We start with a nanobody of 125 residues and its target, a stress-response A/B barrel domain-containing protein from an unclassified actinomycete.

The target sequence: MTISHVVMWHLKGETPAEKAVSAERVRSVLLPLVERIPQIISMTLHDSVVHEARNADLILLSEFASVDDLLAYQVHPDHEAAAAVIRSVTTDRVVGDWITGA

The starting nanobody: QVQLVESGGGSVQAGGSLRLSCAASGKTDSILAMGWFRQAPGKEREGVAALLSRSGSTYYADSVKGRFTVSLDNAKNTVYLQMNSLKPEDTALYYCAARAEFFPFSDGSGFYEYWGQGTQVTVSA

The two are predicted to dock like this:
Amino acid sequence: MTISHVVMWHLKGETPAEKAVSAERVRSVLLPLVERIPQIISMTLHDSVVHEARNADLILLSEFASVDDLLAYQVHPDHEAAAAVIRSVTTDRVVGDWITGA
Amino acid sequence: QVQLVESGGGSVQAGGSLRLSCAASGKTDSILAMGWFRQAPGKEREGVAALLSRSGSTYYADSVKGRFTVSLDNAKNTVYLQMNSLKPEDTALYYCAARAEFFPFSDGSGFYEYWGQGTQVTVSA
Repeated sequence: MTISHVVMWHLKGETPAEKAVSAERVRSVLLPLVERIPQIISMTLHDSVVHEARNADLILLSEFASVDDLLAYQVHPDHEAAAAVIRSVTTDRVVGDWITGA
Repeated sequence: QVQLVESGGGSVQAGGSLRLSCAASGKTDSILAMGWFRQAPGKEREGVAALLSRSGSTYYADSVKGRFTVSLDNAKNTVYLQMNSLKPEDTALYYCAARAEFFPFSDGSGFYEYWGQGTQVTVSA
């Protein structure tokens, strides 16, 4: 049993090229956290392939052993540094958290 | 709500030690996490240490691991940051921060809701 944590964002940018720059900024600050925060079981980022207003631009899929491990990730000093960068290049976000493998 | 007051800042020579305190008041029984942050002039605010109030688990930025220790006195609702082997690059305004209710946030959000006004730490060469 694990906790799945999903975040979806719209990225800042008026063009696909500008949105790609924003996506790379998010990737560059989030993916290294896997090496620094042992509570992260897995973390992947995905570009949306459907470009409609209802669809997010970038999707985070991640997995934690428990809600407490998800909290540990969220409070981590290195996470706050990443969050600041992410806020500067994103607009809307939606989050989901659920139990996997129960 | 929750109010946070830092103290214990000051000036010290490189290699010295300081202990910061952050006294929490108000609805403190709802606090899930407390953290220490710092901001040097002209730089972005950065996380230094965090503590989960329920488990007592602690987490540190790489730049301070082995030198700084965060701890909690539940009876006094006070979190401490013991800073040893201080370096000039530790010079900054240090802030205490808290999260009072559990609500998992995405990486794009500010996790901490409450902040103190900061206490200055100056480390001379």

Numbering runs sequentially along each chain, with no antibody scheme. Every structure and every effect on binding here is computed, and none has been tested by experiment.

The nanobody sits against a helical stretch of the target, around V75. That valine meets the binder's A33 in CDR1, A50, L52 and Y59 in CDR2, and F111 and Y112 in CDR3. In the framework, F37 rests against target E80, while D62 lies near a like charge, target D78.

We compare each variant with the template, the best design so far. Swaps always name binder residues.

## A33 and Y112

We begin with A33→K + Y112→S. Both original residues touch target V75, and the tyrosine also hydrogen-bonds to its backbone. The predicted verdict is strongly detrimental, and the variant cannot be placed reliably. A long, charged lysine probably suits the valine poorly, and serine lacks tyrosine's reach, but we cannot separate the two effects.

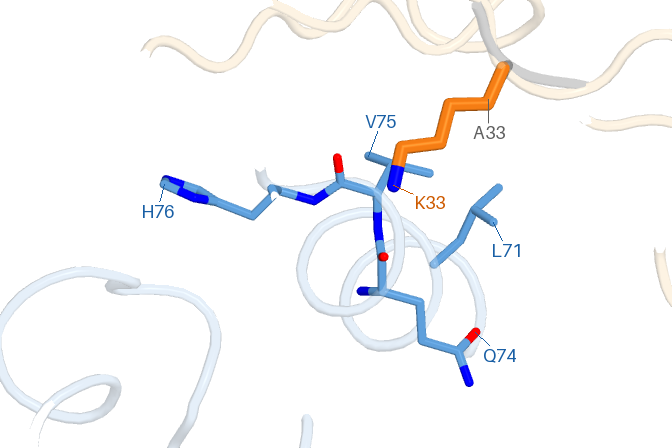
A33→K overlaid on the earlier pose near L71, Q74, V75 and H76, with the old side chain gray, the new one orange and target residues blue. Throughout, dashed lines are the polar contacts of just the one model drawn; some don't hold up in repeat predictions, and the text doesn't count them.

## F102 and F105

F102→Y + F105→Y adds hydroxyls to two CDR3 rings that have no steady hold on the target. Predicted affinity is about the same. The tyrosines find no lasting partner either, which likely explains the indifference, and we keep the template.

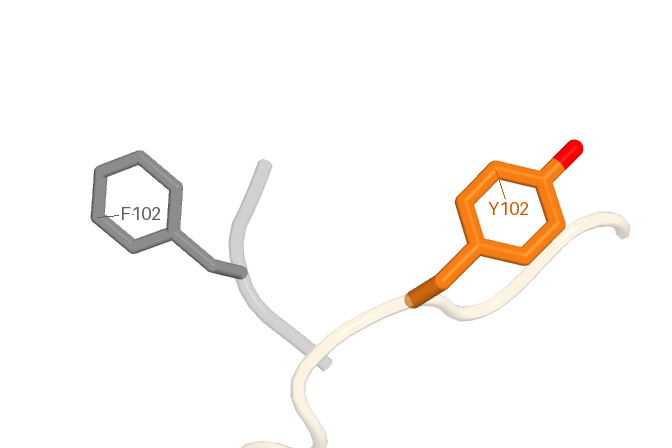
F102→Y, with the old binder laid onto the new pose and no target residue near enough to draw.

## A50, L52 and F102

Now take A50→I + L52→V + F102→L. A50 touches target V75, L52 spans L71, A72 and V75, and F102 has no regular partner. This variant is predicted to perform worse than the template, and its pose is uncertain. All three positions stay hydrophobic, so shape may be the trouble: isoleucine could crowd V75 while valine falls short of the helix.

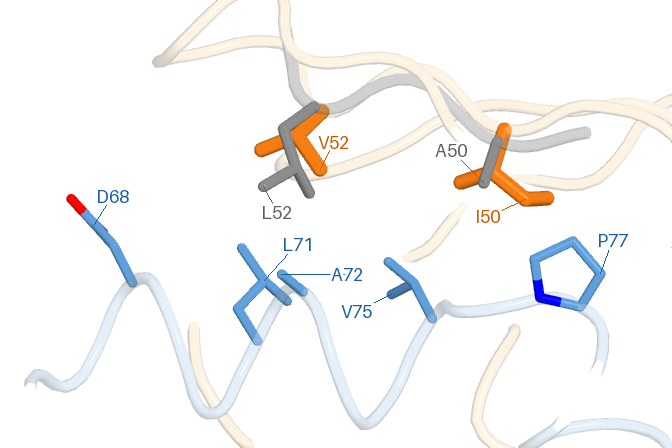
L52→V and A50→I beside target D68, L71, A72, V75 and P77.

## A33, F105 and F111

In A33→M + F105→Y + F111→M, the alanine lies against target V75, F105 has no steady contact, and F111 covers L71, Q74 and V75. The modelled effect is very harmful, with no dependable pose. Tyrosine at 105 was tolerated earlier, so suspicion falls on the methionines. Position 33 may simply lack room for a long side chain.

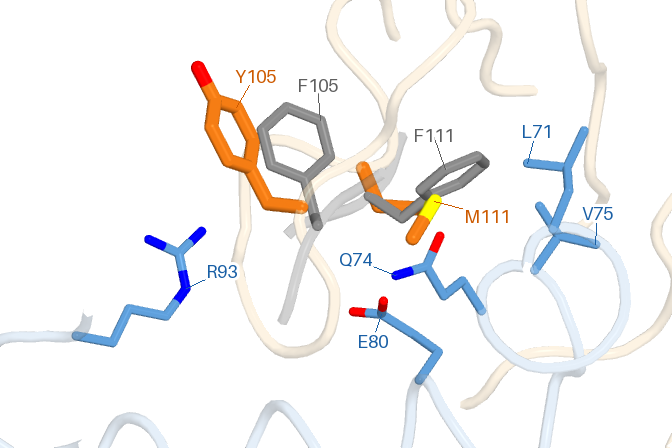
F111→M and F105→Y with target L71, Q74, V75, E80 and R93.

## L52, S106 and D107

Next comes L52→K + S106→I + D107→Y. The leucine lies along target L71, A72 and V75; in CDR3, S106 grazes R93 and D107 has no settled partner. Expected affinity drops sharply, and no clear placement emerges. A charge against that nonpolar patch is a plausible cause, though the bulkier loop could also contribute.

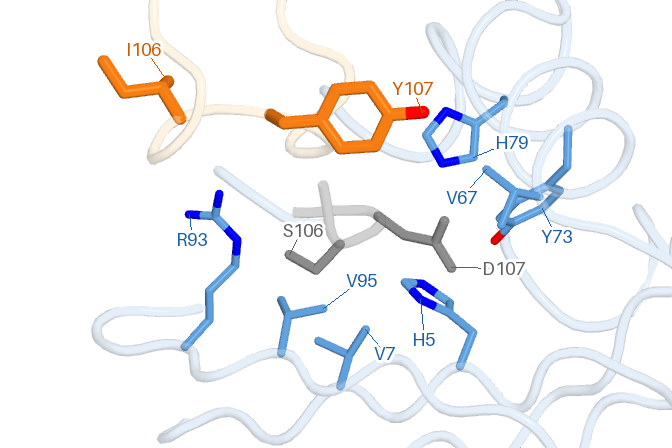
D107→Y and S106→I overlaid on the earlier pose, among target H5, V7, Y73, H79 and R93.

## L52, F105 and G108

L52→Q + F105→W + G108→Q changes the same leucine, the unengaged F105, and a CDR3 glycine that brushes target R87 and R93. The variant is predicted to do worse than the template. Q52 keeps L71 and V75 but loses A72, while W105 only skims target D97 and Q108 skims R93. Polar glutamine may cover the helix less well than leucine, with little gained in return.

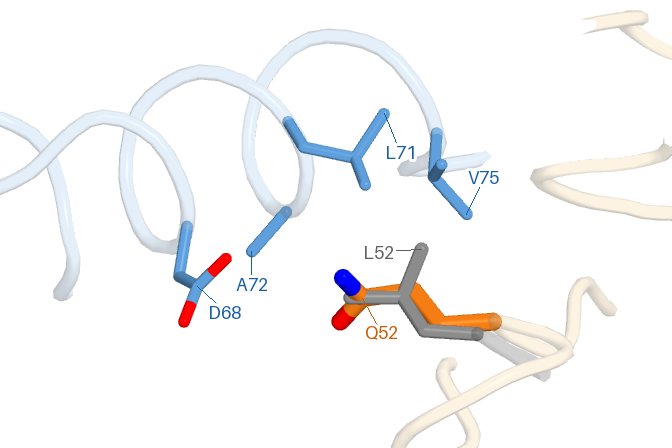
L52→Q facing target D68, L71, A72 and V75.

## L52 and Y59

With L52→G + Y59→F we stay within CDR2. Both original residues touch target A72 and V75; the leucine also reaches L71, and the tyrosine H76. The prediction is heavily unfavorable, and the pose is unresolved. Glycine removes a whole hydrophobic side chain, probably leaving a gap, but the missing tyrosine hydroxyl may matter too.

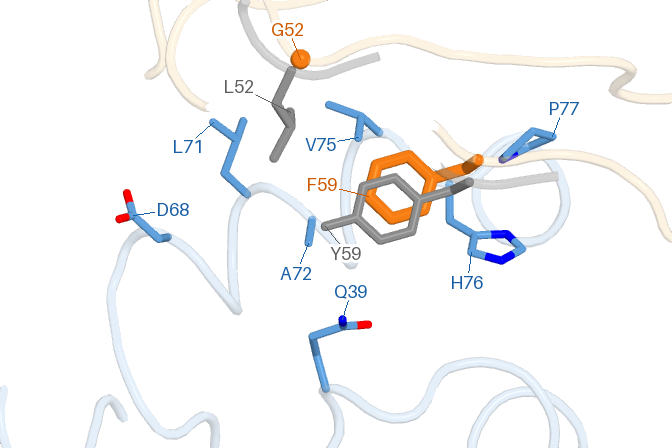
Y59→F and L52→G with target Q39, L71, A72, V75 and H76.

## R54, Y59 and S109

Consider R54→V + Y59→Q + S109→V. R54, in CDR2, has no steady contact, Y59 covers target A72, V75 and H76, and S109, in CDR3, lightly meets A83, R87 and R93. Predicted affinity falls a long way, leaving no trustworthy pose. Losing the broad ring at 59 is one likely reason, although it is not tested alone.

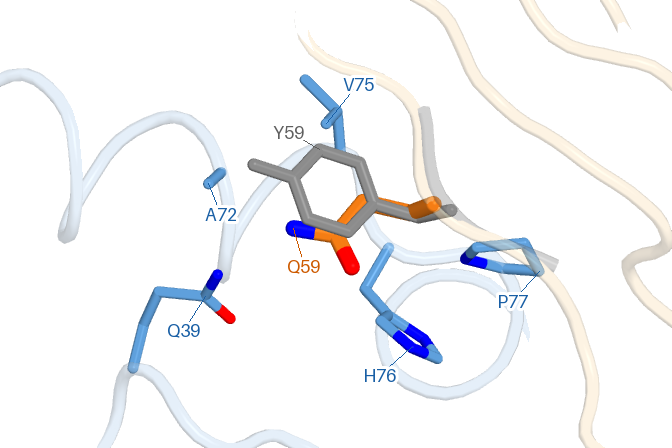
Y59→Q near target Q39, A72, V75, H76 and P77.

## R54, F102 and D107

R54→L + F102→L + D107→S replaces three residues, none of which holds the target steadily. In the model, this variant performs far worse than the template and finds no convincing position. The contacts do not explain it. These residues might shape the loops or supply useful charge.

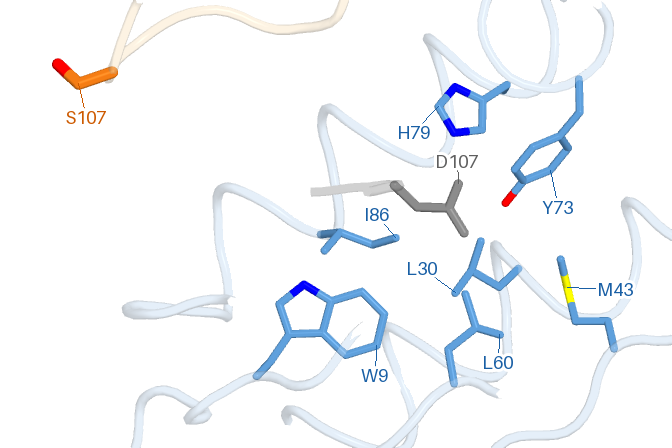
D107→S overlaid on the earlier pose, with target W9, L30, Y73, H79 and I86.

## R54 and D107

R54→H + D107→M changes two of those unpartnered residues, leaving F102 alone. The computed verdict is detrimental, again with an uncertain pose. No lost contact accounts for this, but both variants remove the same two charges, which hints that at least one is useful.

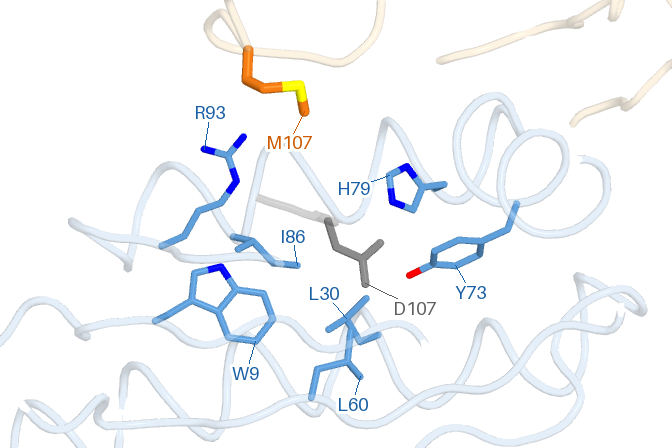
D107→M overlaid on the earlier pose, with target W9, Y73, H79, I86 and R93.

## Y59 and S106

In Y59→T + S106→F, we exchange the ring over target A72, V75 and H76, and the serine at the edge of R93. Expected affinity decreases, and the binder has no well-defined placement. Threonine is probably too short to replace the ring, though phenylalanine could also disturb CDR3.

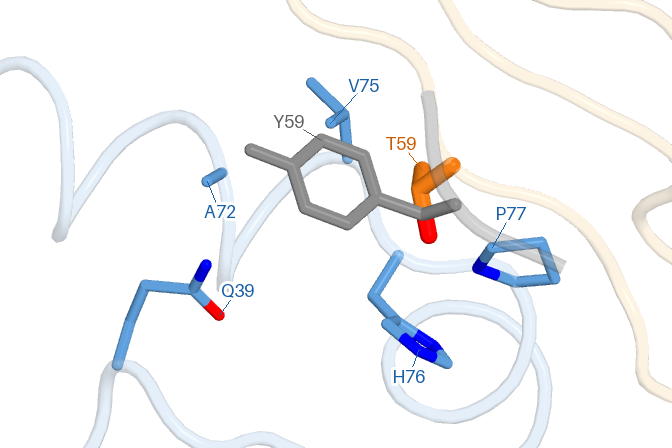
Y59→T beside target Q39, A72, V75, H76 and P77.

## Y59 and D107

Y59→H + D107→S puts a smaller ring on that same patch and replaces the unpartnered aspartate. We get a variant predicted to perform below the template. H59 keeps only target H76, and S107 just reaches R93. Binder D62 gains a salt bridge with target R36, but that apparently cannot offset the two swaps.

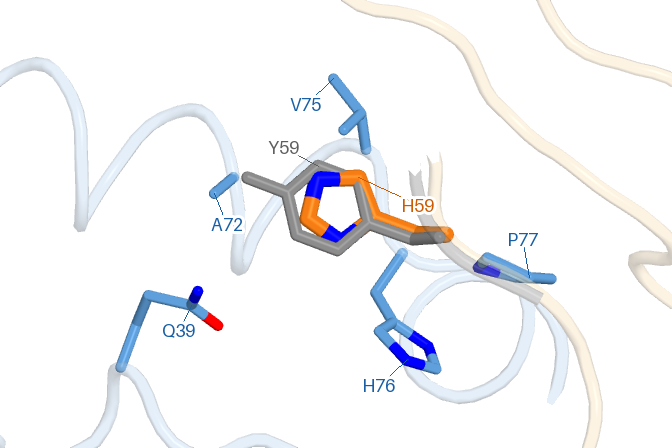
Y59→H beside target Q39, A72, V75, H76 and P77.

## G110 and Y112

Now try G110→S + Y112→P in CDR3. The glycine grazes target R87, while the tyrosine rests on V75 and bonds to its backbone. The predicted effect is beneficial, and this becomes our template.

The pose shifts. S110 still grazes R87, and P112 only brushes E80. Binder L52 and Y59 leave V75, and F111 leaves L71, but R99 in CDR3 now lies against L71 and hydrogen-bonds to Q74. Both swaps restrict backbone motion, so a reshaped loop may explain the gain.

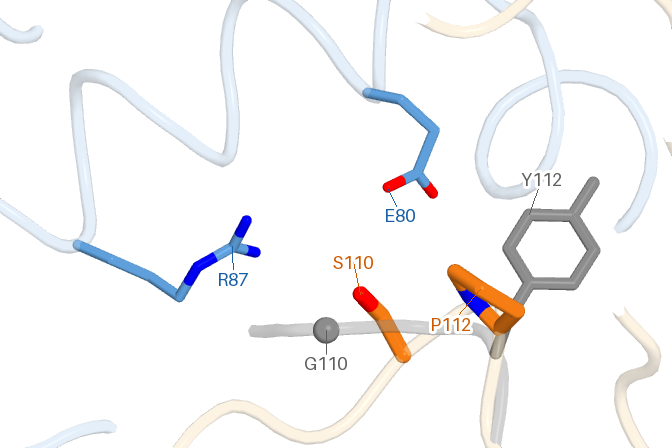
G110→S and Y112→P near target E80 and R87, with the old binder laid onto the new pose.

## A33, D107 and G108

On this template we make A33→Y + D107→Y + G108→L. The alanine now touches target V75 only lightly, and the other two skim R93. Modelled affinity decreases steeply, with no reliable pose. All three swaps add bulk, so crowding seems likely. Lysine, methionine and tyrosine at 33 have now each appeared in a variant with a large predicted loss.

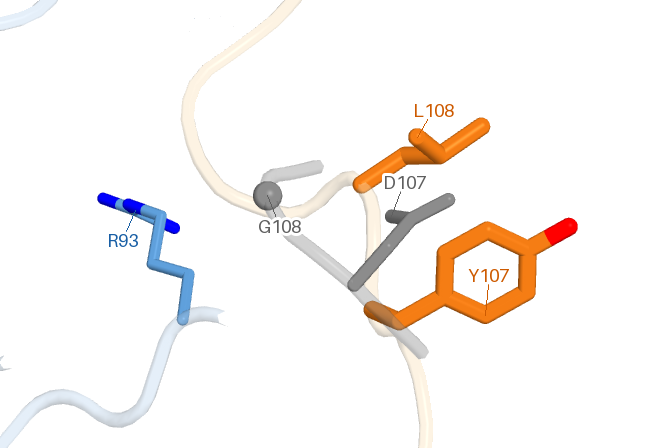
G108→L and D107→Y overlaid on the earlier pose, near target R93.

## S109, P112 and E113

S109→N + P112→Y + E113→N restores the tyrosine and adds two CDR3 amides. Beforehand, S109 brushes target R93, P112 brushes E80, and E113 has no steady partner. The variant is predicted to outperform the template, so we carry all three swaps forward, along with S110.

N109 lies against target R87 and makes a backbone hydrogen bond to it. Y112 regains its hold on V75 and also meets E80, while N113 stays unengaged. Binder S110 now bonds to E80, and L32 and F111 contact L71, although R99 lets go of L71 and Q74. The added hydrogen bonds may anchor the loop. Proline was evidently not essential to the improvement.

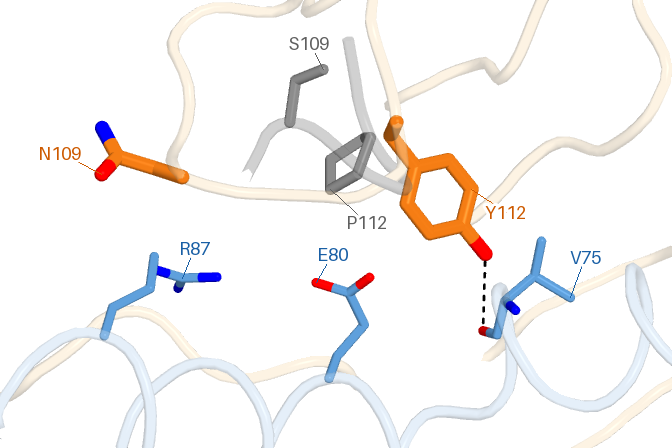
P112→Y and S109→N with target V75, E80 and R87.

## F103 and F111

F103→G + F111→G removes two CDR3 rings. F103 has no steady contact, whereas F111 covers target L71, Q74 and V75 and bonds through its backbone to E80. The computed verdict is strongly beneficial, and we adopt both swaps.

G111 keeps the E80 bond, and G103 remains unengaged. Binder R99 returns to L71 and Q74, Y59 gains a hydrogen bond to target Q39, and D62 no longer sits close to D78. N109 loses its backbone bond to R87. Perhaps glycine clears room for R99, which methionine at 111 might not have done. Flexibility at 103 could contribute as well, so the credit belongs to the pair.

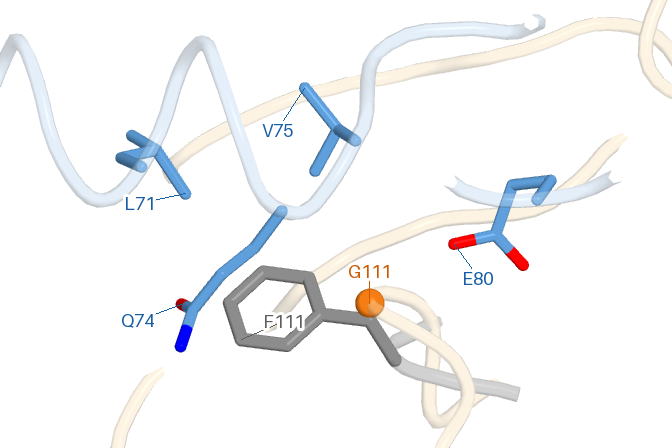
F111→G beside target L71, Q74, V75 and E80.

## L52 and Y59 in the current template

We return to CDR2 with L52→I + Y59→K. Here the leucine touches target L71 and A72, and the tyrosine touches A72 and H76 while bonding to Q39. Predicted affinity decreases. I52 keeps only L71 and K59 only H76, although binder R99 picks up V75. Both lose A72, and the Q39 bond goes too, suggesting that the original shapes fit this surface better.

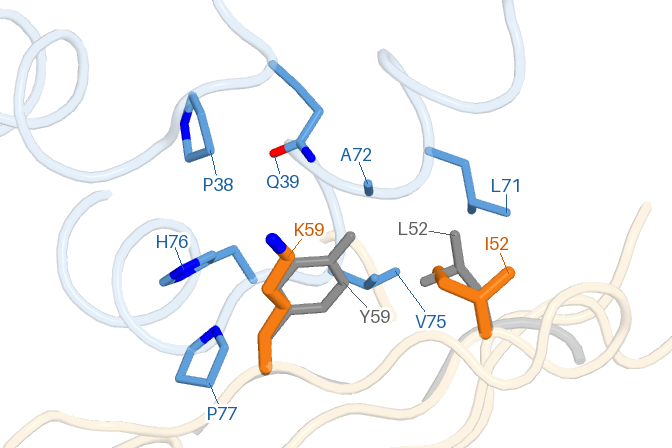
Y59→K and L52→I with target Q39, L71, A72, V75 and H76.

## A50, N109 and S110

A50→L + N109→D + S110→N changes three engaged residues. A50 meets target V75, N109 hydrogen-bonds to W9 and lies against A83 and I86, and S110 bonds to E80. This variant is expected to perform far worse than the template, and it cannot be placed with confidence. Leucine may crowd V75, as we suspected of isoleucine. Aspartate also brings charge beside nonpolar residues, and asparagine may be too long for the serine's bond.

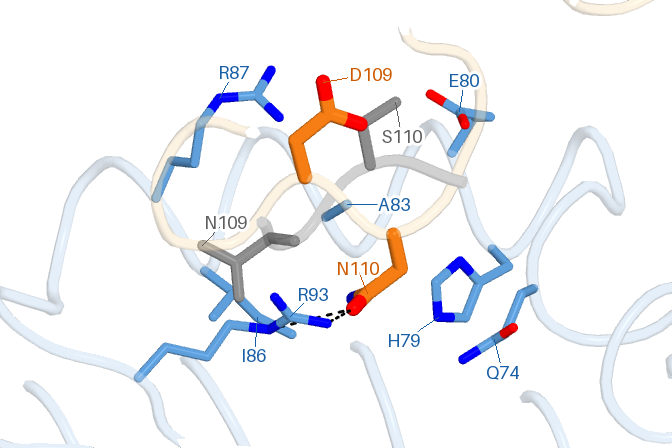
N109→D and S110→N with target Q74, E80, A83, I86 and R87.

## What the target asks of a binder

Our best design is the starting nanobody with F103→G + S109→N + G110→S + F111→G + E113→N. It is predicted to bind far better than the start, with a confidently modelled interface.

The final sequence: QVQLVESGGGSVQAGGSLRLSCAASGKTDSILAMGWFRQAPGKEREGVAALLSRSGSTYYADSVKGRFTVSLDNAKNTVYLQMNSLKPEDTALYYCAARAEFGPFSDGNSGYNYWGQGTQVTVSA

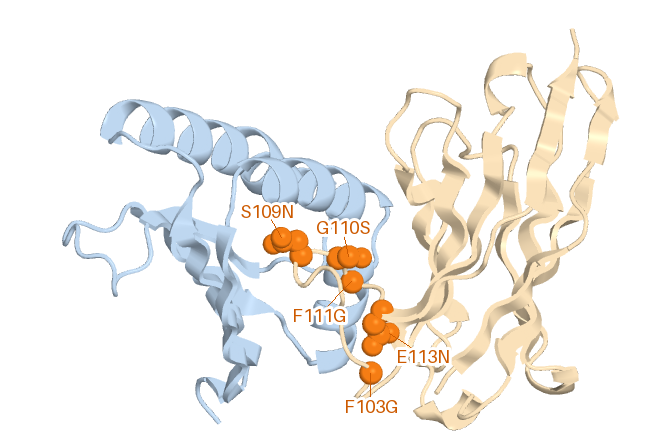
The whole final complex, with the target pale blue, the binder pale orange and side chains that differ from the start as orange spheres.

Because the swaps came in groups, our lessons about single positions are inferences. Around target L71, A72 and V75, the predictions favor closely fitted nonpolar side chains: alanine at binder positions 33 and 50, and leucine at 52, with L32 alongside. They favor tyrosine at 59, whose ring covers A72 and H76 and which bonds to Q39. Tyrosine at 112 holds V75 and E80, though a shifted pose can do without it.

In CDR3, the predictions favor small or polar residues that form hydrogen bonds. The G108 backbone bonds to target R93, N109 to W9, and S110 and the G111 backbone to E80, which framework F37 also touches. Glycines at 103 and 111 are favored together, with R99 reaching L71 and Q74.

Opposite charges complete the modelled interface: binder R54 pairs with target D68, D62 with R36, and D107 with R87. R54 and D107 look idle at the start, yet every variant replacing either is predicted to be worse.

The predictions therefore argue against removing those charges, adding bulk at 33, 50 or 106 to 108, and replacing L52 or Y59, even with a close chemical relative.